A minibinder for a type 12 methyltransferase from Micrococcales

The target was a type 12 methyltransferase from Micrococcales, or possibly one domain of it, with this sequence: MAIIADNKDWTWILSKPCPECGFNAQEVTPASVATTIPALLPRWQAALKGPNVEERPNSATWSVLEYSAHVRDVFEVFTTRLELMLSQDNPSFANWDQDQAAVEGGYSQLDPDEVSADLVQNGLDAASAFGAVPLEAWQRRGLRSNGSVFTVVTLSGYFLHDVIHHLHDINA

We started from this 67-residue minibinder: QRDRYGYTPREQLDRAPVAFPERSAELLEQTKGHPDLVARAEARIEKWERRLLRYAARVRAQELAAQ

The predicted pose of the binder on its target:
Amino acid sequence: MAIIADNKDWTWILSKPCPECGFNAQEVTPASVATTIPALLPRWQAALKGPNVEERPNSATWSVLEYSAHVRDVFEVFTTRLELMLSQDNPSFANWDQDQAAVEGGYSQLDPDEVSADLVQNGLDAASAFGAVPLEAWQRRGLRSNGSVFTVVTLSGYFLHDVIHHLHDINA
Amino acid sequence: QRDRYGYTPREQLDRAPVAFPERSAELLEQTKGHPDLVARAEARIEKWERRLLRYAARVRAQELAAQ
Repeated sequence: MAIIADNKDWTWILSKPCPECGFNAQEVTPASVATTIPALLPRWQAALKGPNVEERPNSATWSVLEYSAHVRDVFEVFTTRLELMLSQDNPSFANWDQDQAAVEGGYSQLDPDEVSADLVQNGLDAASAFGAVPLEAWQRRGLRSNGSVFTVVTLSGYFLHDVIHHLHDINA
Repeated sequence: QRDRYGYTPREQLDRAPVAFPERSAELLEQTKGHPDLVARAEARIEKWERRLLRYAARVRAQELAAQ
């Protein structure tokens, strides 16, 4: 599977600030996701218009294009998870394998302009979905197949961290 | 022609007939019995299909230009 991206489970981020990017997931709510994500989208757009977006900085590190395609898909995955949590009682959802998705989706070969447009649309859709969550639904739960338990609030923090952390990964 | 994972664009596209149906089936199974969720799942699958078709068209154009 060629380049190794770290497929870590980042749920520990829900208990302390990220030492790499400084993000504090404990402060996040669905409402703050709704305001923060649209504010971040121009940074992704600008990164994709830069030079050498298809080049990996080394064999172990994704390119700007690959990270952007990943974040595009993160927006879809977490919007789907949110929708399941809002409409079903404690649903289970599969752990998503981001490395397999990158290979199967051909991330390194995508058109940067198409990725940028899809990323922005998915980000706006995610912001709208999280912003529409009524307060009484914030503690609804969901399960990953590996036993991790989320509420809508902790899912929001986990999700937003992934988006922000990868801006640090591409030094945007 | 090979990407940094060792695959050509044609090889990457050839993997989609296995991966796309599997991903689609998982989403439909997760939403089974919930009509509103099924409708949203179908819309997402259609979006994924359009992305796949755009990629396939790009690969075909590259192959034709190389002739």

Every structure and binding effect we will discuss was predicted from computer-built interfaces, and none was measured.

Let us first look at the site. The binder's second helix lay across an acidic, helical face of the target that included D73, E76, E83, E114 and D118, and met it with R44, K47, R51 and R54. On one side, the binder's first helix ended near the target's L84 and Q88. On the other, its opening loop and first helix approached the target's stretch from V103 to Q109. Each mutant was compared with the parent sequence, meaning the best design up to that point.

1. We begin with Y55L, which was predicted to bind far more tightly than the starting design. In the binder's second helix, tyrosine had rested against the target's Q109; leucine kept that contact and also reached G106. Glycine has no side chain, so a compact, nonpolar group may settle against the backbone there more easily than a polar ring. Nearby, the binder's R44 and W48 closed in on the target's E76, while R51 lost its salt bridge to E76 and some contact with D118. This mutant became the parent sequence.

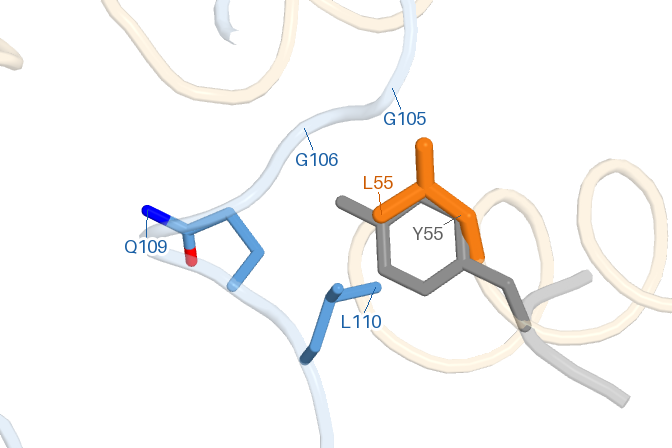
Y55L beside the target's G106 and Q109, with the old side chain in gray, the new one in orange and target residues in blue. Dashes in these pictures mark polar contacts in a single prediction; the discussion ignores those that don't recur across predictions.

2. Q30M with R54V likely made the binder far looser than the parent sequence. Q30, in the first helix, had leaned on the target's L84 and hydrogen-bonded to the backbone of S92, while its own backbone bonded to Q88. R54, in the second helix, had paired with the target's E114. Methionine lacks glutamine's amide and valine has no charge, so either could explain why the mutant found no reliable placement. Neither mutation was kept.

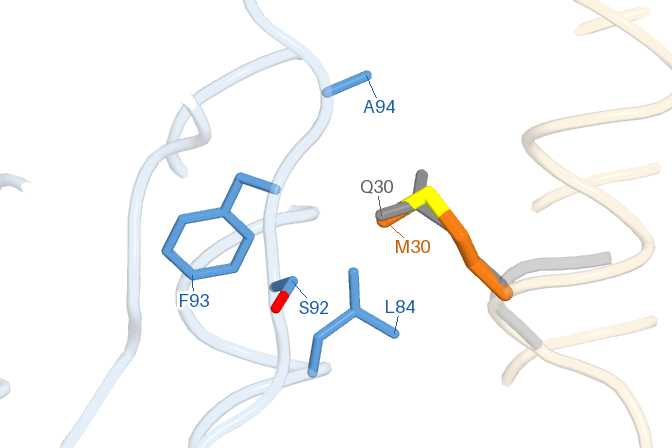
Q30M near the target's L84, S92, F93 and A94.

3. After Q12M, the modelled interface was plausibly more stable. This first-helix position gave up a hydrogen bond to the target's S108 but stayed against G106, and the binder's R15 came into contact with V103. As with leucine at 55, the surface around G106 seemed to suit a nonpolar side chain, here even at the price of a hydrogen bond. Q12M joined the parent sequence.

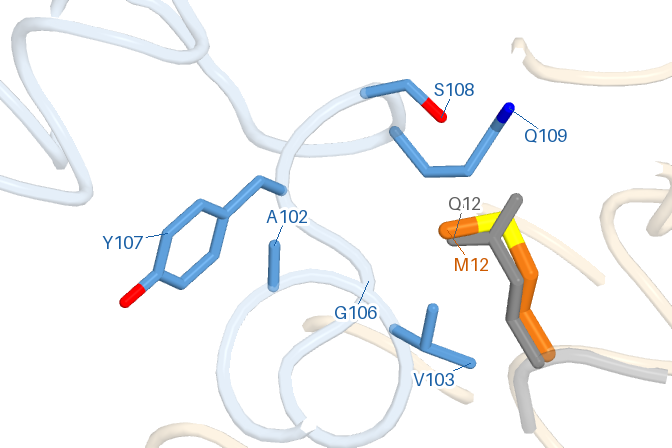
Q12M beside the target's V103, G106, S108 and Q109.

4. The mutant combining A19V, R51A and R58Y was predicted to bind much less strongly. In the first helix, A19 had sat against the target's E104. In the second, R51 had formed salt bridges with the target's D73 and D118, and R58 had bonded to the backbone of Q109 while lying along L110 and D111. No dependable bound structure emerged. Stripping positive charge from a helix facing acids is a reasonable explanation, though this mutant could not apportion the blame. We kept the parent sequence.

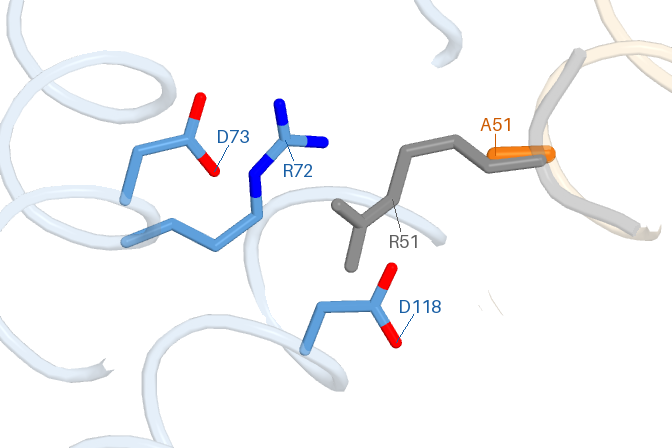
R51A laid onto the parent's pose, with the target's R72, D73 and D118.

5. Put simply, L55H was expected to make the binder stick far less tightly. Leucine had been touching the target's Q109, and with histidine the binder could no longer be placed with confidence. Histidine, like the original tyrosine, is a flat ring with polar atoms, which supports the idea that this spot prefers an aliphatic side chain. Leucine stayed.

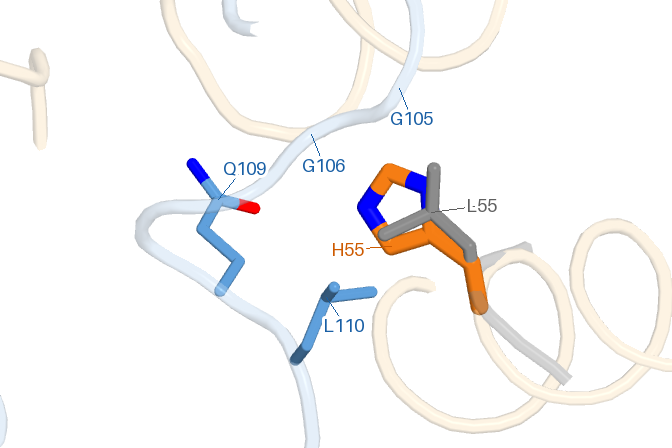
L55H near the target's G105, G106, Q109 and L110.

6. Next came R4P, K32R and H34D, all in binder loops, and together they gave a tighter predicted binder. R4 had touched the target's R56 and W62 and paired with D99, whereas proline made no lasting contact in this model. Position 32 had none before or after. At 34, histidine's contact with the target's Q88 gave way to a hydrogen bond from aspartate to S87. That bond may have helped, as may a stiffer loop with less positive charge beside R56, but no mutation was tested alone. All three were carried forward.

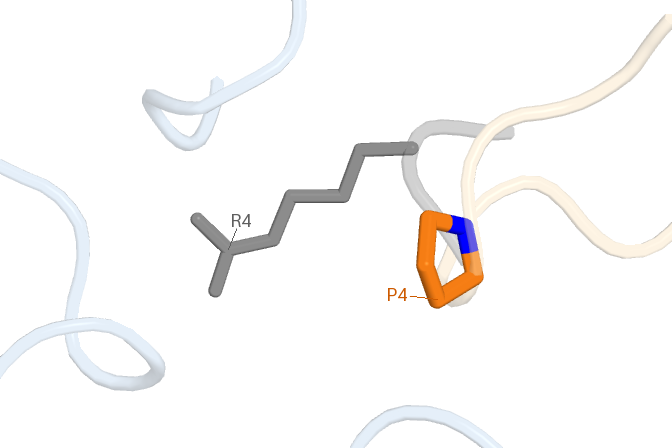
R4P, with the old binder laid onto the new pose and no target residue close enough to be drawn.

7. R40H with E49R, both in the second helix, likely tightened binding relative to the parent sequence. Histidine at 40 stayed against the target's E83, with a hydrogen bond in place of arginine's salt bridge. Position 49 held no contact in either form, although its charge reversal might suit an acidic target from a distance. The binder's D34 lost its bond to S87, and L37 drew away from L84, so the contacts did not readily explain the gain. Both mutations entered the parent sequence.

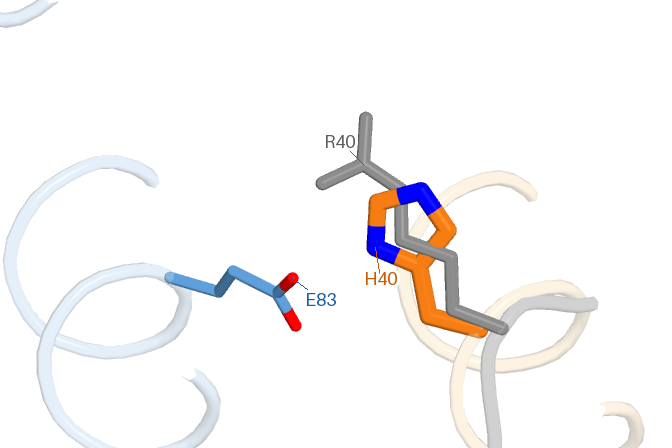
R40H facing the target's E83.

8. With R58Y and Q62R, the interface was plausibly about as stable as before. Late in the second helix, tyrosine at 58 lay against the target's L110 and D111 but lost arginine's salt bridge to D111 and its bond to the backbone of Q109. Position 62, which had only grazed Q109, now paired with the target's E54, and the binder's L55 reached L110. The losses and gains may have cancelled, and the parent sequence was unchanged.

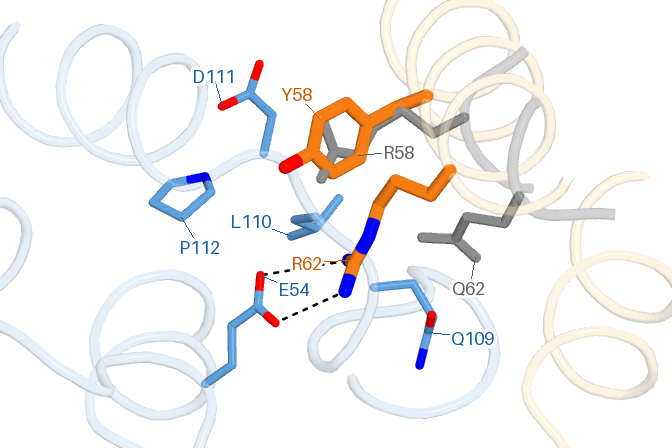
R58Y and Q62R among the target's E54, Q109, L110 and D111.

9. The Q30E and K47Q mutant bound much less strongly in the prediction. The binder's Q30 had nestled against the target's L84 and A94 and bonded to the backbone of A94; glutamate, which cannot donate such a bond, held no contact. K47, in the second helix, had paired with the target's E76 and bonded to N122, while glutamine merely brushed P57 and T61. The whole binder shifted, and its P4 and Y5 lost contacts with R56, W62 and A102. Either mutation could have dislodged it, and both were dropped.

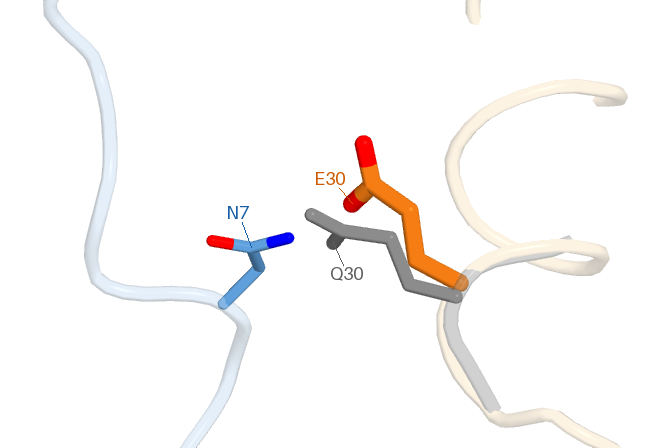
Q30E near the target's N7, with the old binder laid onto the new pose.

10. Put simply, R51E was predicted to make the binder stick far less tightly. The binder's arginine had bridged the target's D73 and D118 while lying against R72, despite their like charges. Glutamate might have complemented R72, but it would also face those aspartates, and the mutant had no convincing bound position. The acids apparently mattered more than the neighbouring arginine. R51 was retained.

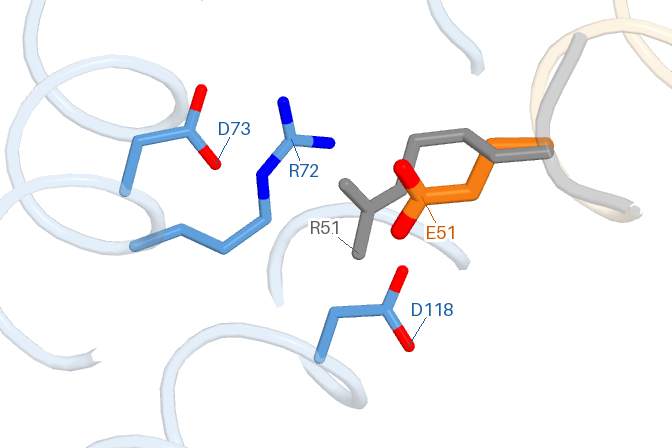
R51E laid onto the parent's pose, with the target's R72, D73 and D118.

11. Here the mutations were Y5S, L27P and Q30H, and the result was a far looser predicted binder. Y5, in the opening loop, had bonded to the target's W62 and D99 and covered A102 and V103, a reach that serine lacks. L27 had only skimmed T80, but proline there could distort the first helix, just ahead of Q30 and its hold on L84, Q88 and A94. With no trustworthy complex to inspect, we could not separate these explanations. None of the mutations was kept.

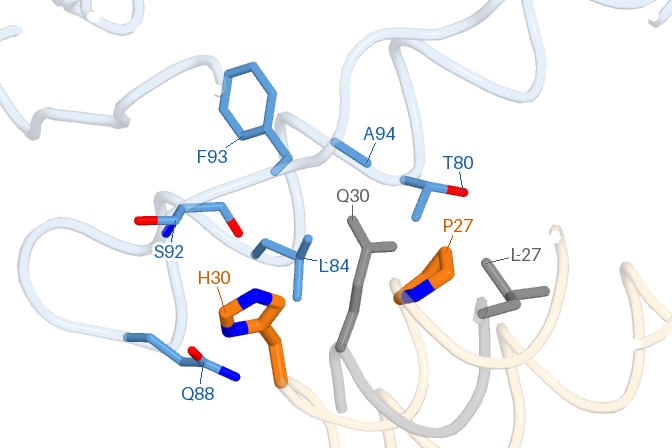
Q30H and L27P near the target's T80, L84, Q88 and A94.

12. R51K likely made the binder much looser than the parent sequence. Lysine preserved the positive charge, yet the model no longer settled on a binding position. Charge alone therefore seemed insufficient. Arginine's longer reach and broad guanidinium group probably let it span the target's D73 and D118 while resting on R72, which neither lysine nor glutamate could reproduce. Again, R51 stayed.

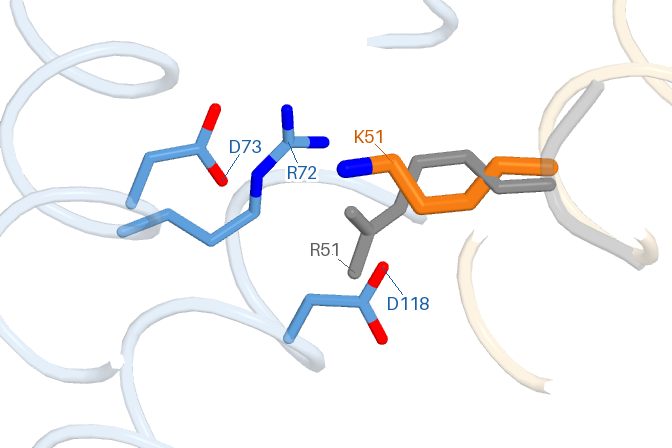
R51K laid onto the parent's pose, with the target's R72, D73 and D118.

13. After R2K and P21V, the computed interface was plausibly more stable. Neither position 2, in the opening loop, nor position 21, in the first helix, held a contact before or after. Elsewhere, the binder's L55 lost touch with the target's Q109, and R58 lost its salt bridge to D111. The contacts did not explain this gain, although replacing a proline may have steadied the helix. This mutant became the parent sequence.

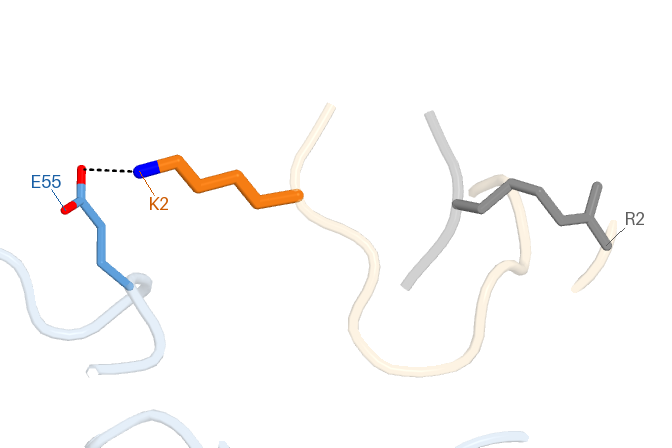
R2K near the target's E55, with the old binder laid onto the new pose.

14. The mutant carrying K2Q, R15Q and R32M was computed to bind less strongly. Glutamine at 2 newly grazed the target's R56 and S59, and glutamine at 15, in the first helix, brushed V103 and E104 where arginine had brushed V103. In the loop between the helices, R32 had by now come to rest on the target's Q88; methionine did not, and the binder's Q30 also lost its hold on A94. That loosened corner, or the reduced positive charge overall, could account for the decline. The parent sequence stood.

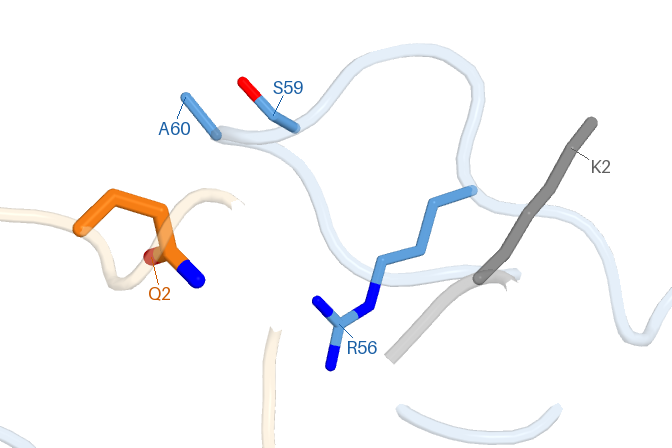
K2Q near the target's R56, S59 and A60, with the old binder laid onto the new pose.

15. Put simply, R15Q alone was expected to leave the binder sticking about as before. Both side chains made only glancing contact with the target's V103, so arginine seemed to contribute little here. This suggested that the preceding mutant's decline involved K2Q or R32M, or depended on the combination. The mutation was not adopted.

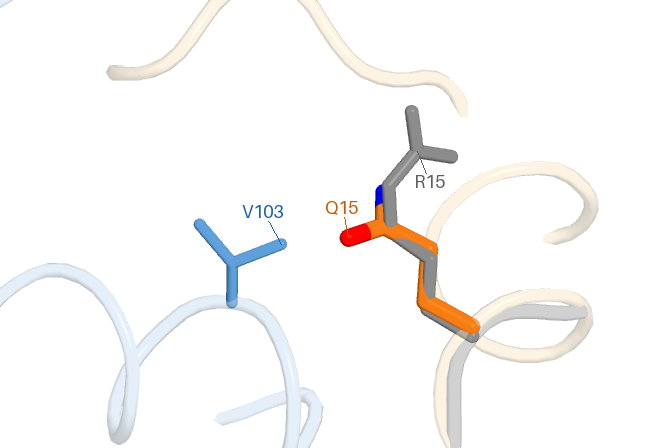
R15Q beside the target's V103.

16. We then evaluated P9Q with Q30G, which produced a much looser predicted binder. P9, early in the first helix, had rested on the target's Q109. Glycine at 30 removed the side chain that met L84 and A94, and it also tends to weaken helices. The mutant could not be positioned reliably. This fitted the other Q30 replacements, though each came with additional mutations. We kept the parent sequence.

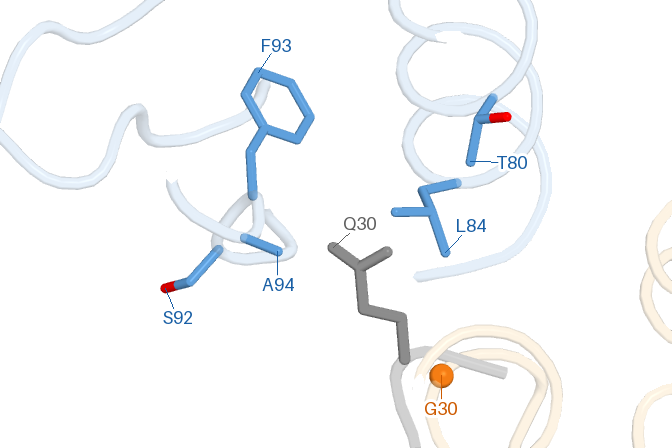
Q30G near the target's T80, L84, S92, F93 and A94.

17. R44Y with R51E likely loosened binding greatly, and no credible complex formed in the model. R44, in the second helix, had lain along the target's E76 and T80, bonded to T80 and paired with E83, a pairing that tyrosine cannot make. R51E, which removed the link to D73 and D118, had already been very costly alone, so we learned only that R44Y did not rescue it. Both were discarded.

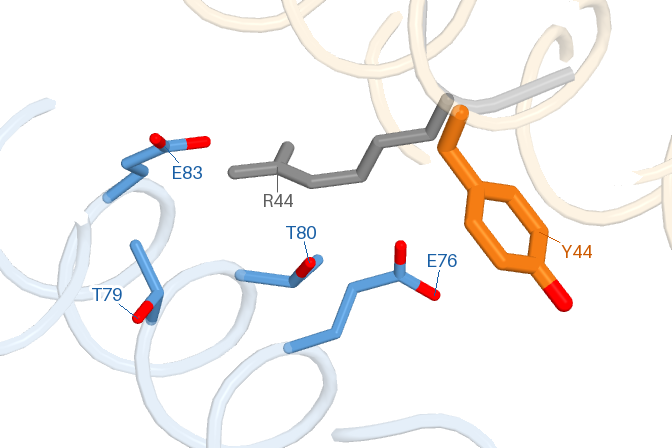
R44Y laid onto the parent's pose, with the target's E76, T79, T80 and E83.

The best design overall was mutant 13, which carried R2K, R4P, Q12M, P21V, K32R, H34D, R40H, E49R and Y55L. It had a confidently modelled interface and was predicted to bind far more tightly than the starting design. Its sequence was: QKDPYGYTPREMLDRAPVAFVERSAELLEQTRGDPDLVAHAEARIEKWRRRLLRLAARVRAQELAAQ

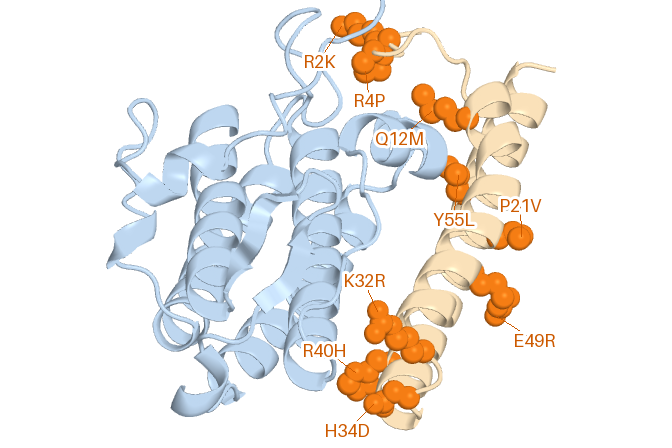
The final complex, with the target in pale blue, the binder in pale orange and the side chains that differ from the start as orange spheres.

So what did this target want? The predictions favored a positively charged second helix along its acidic face. The clearest requirement was arginine at binder position 51, between the target's D73 and D118. Around it, R44 met T80 and E83, K47 and W48 met E76, R54 met E114 and D118, and H40 bonded to E83, although none of these was tested alone.

Beside the target's G106, the predictions favored flexible or branched nonpolar side chains, namely leucine at 55 and methionine at 12. At the edges, the best model used Q30 against the target's L84, Q88 and A94, and Y5 against W62, D99, A102 and V103, with P4 bonding backbone to backbone with I3. There appeared to be more freedom at binder position 15, and at 58 and 62 when changed together.

The predictions argued against glutamate or even lysine at 51, and against polar rings at 55. With less certainty, because the mutations came in groups, they also argued against replacing Q30 or removing the positive charges at 47 and 54.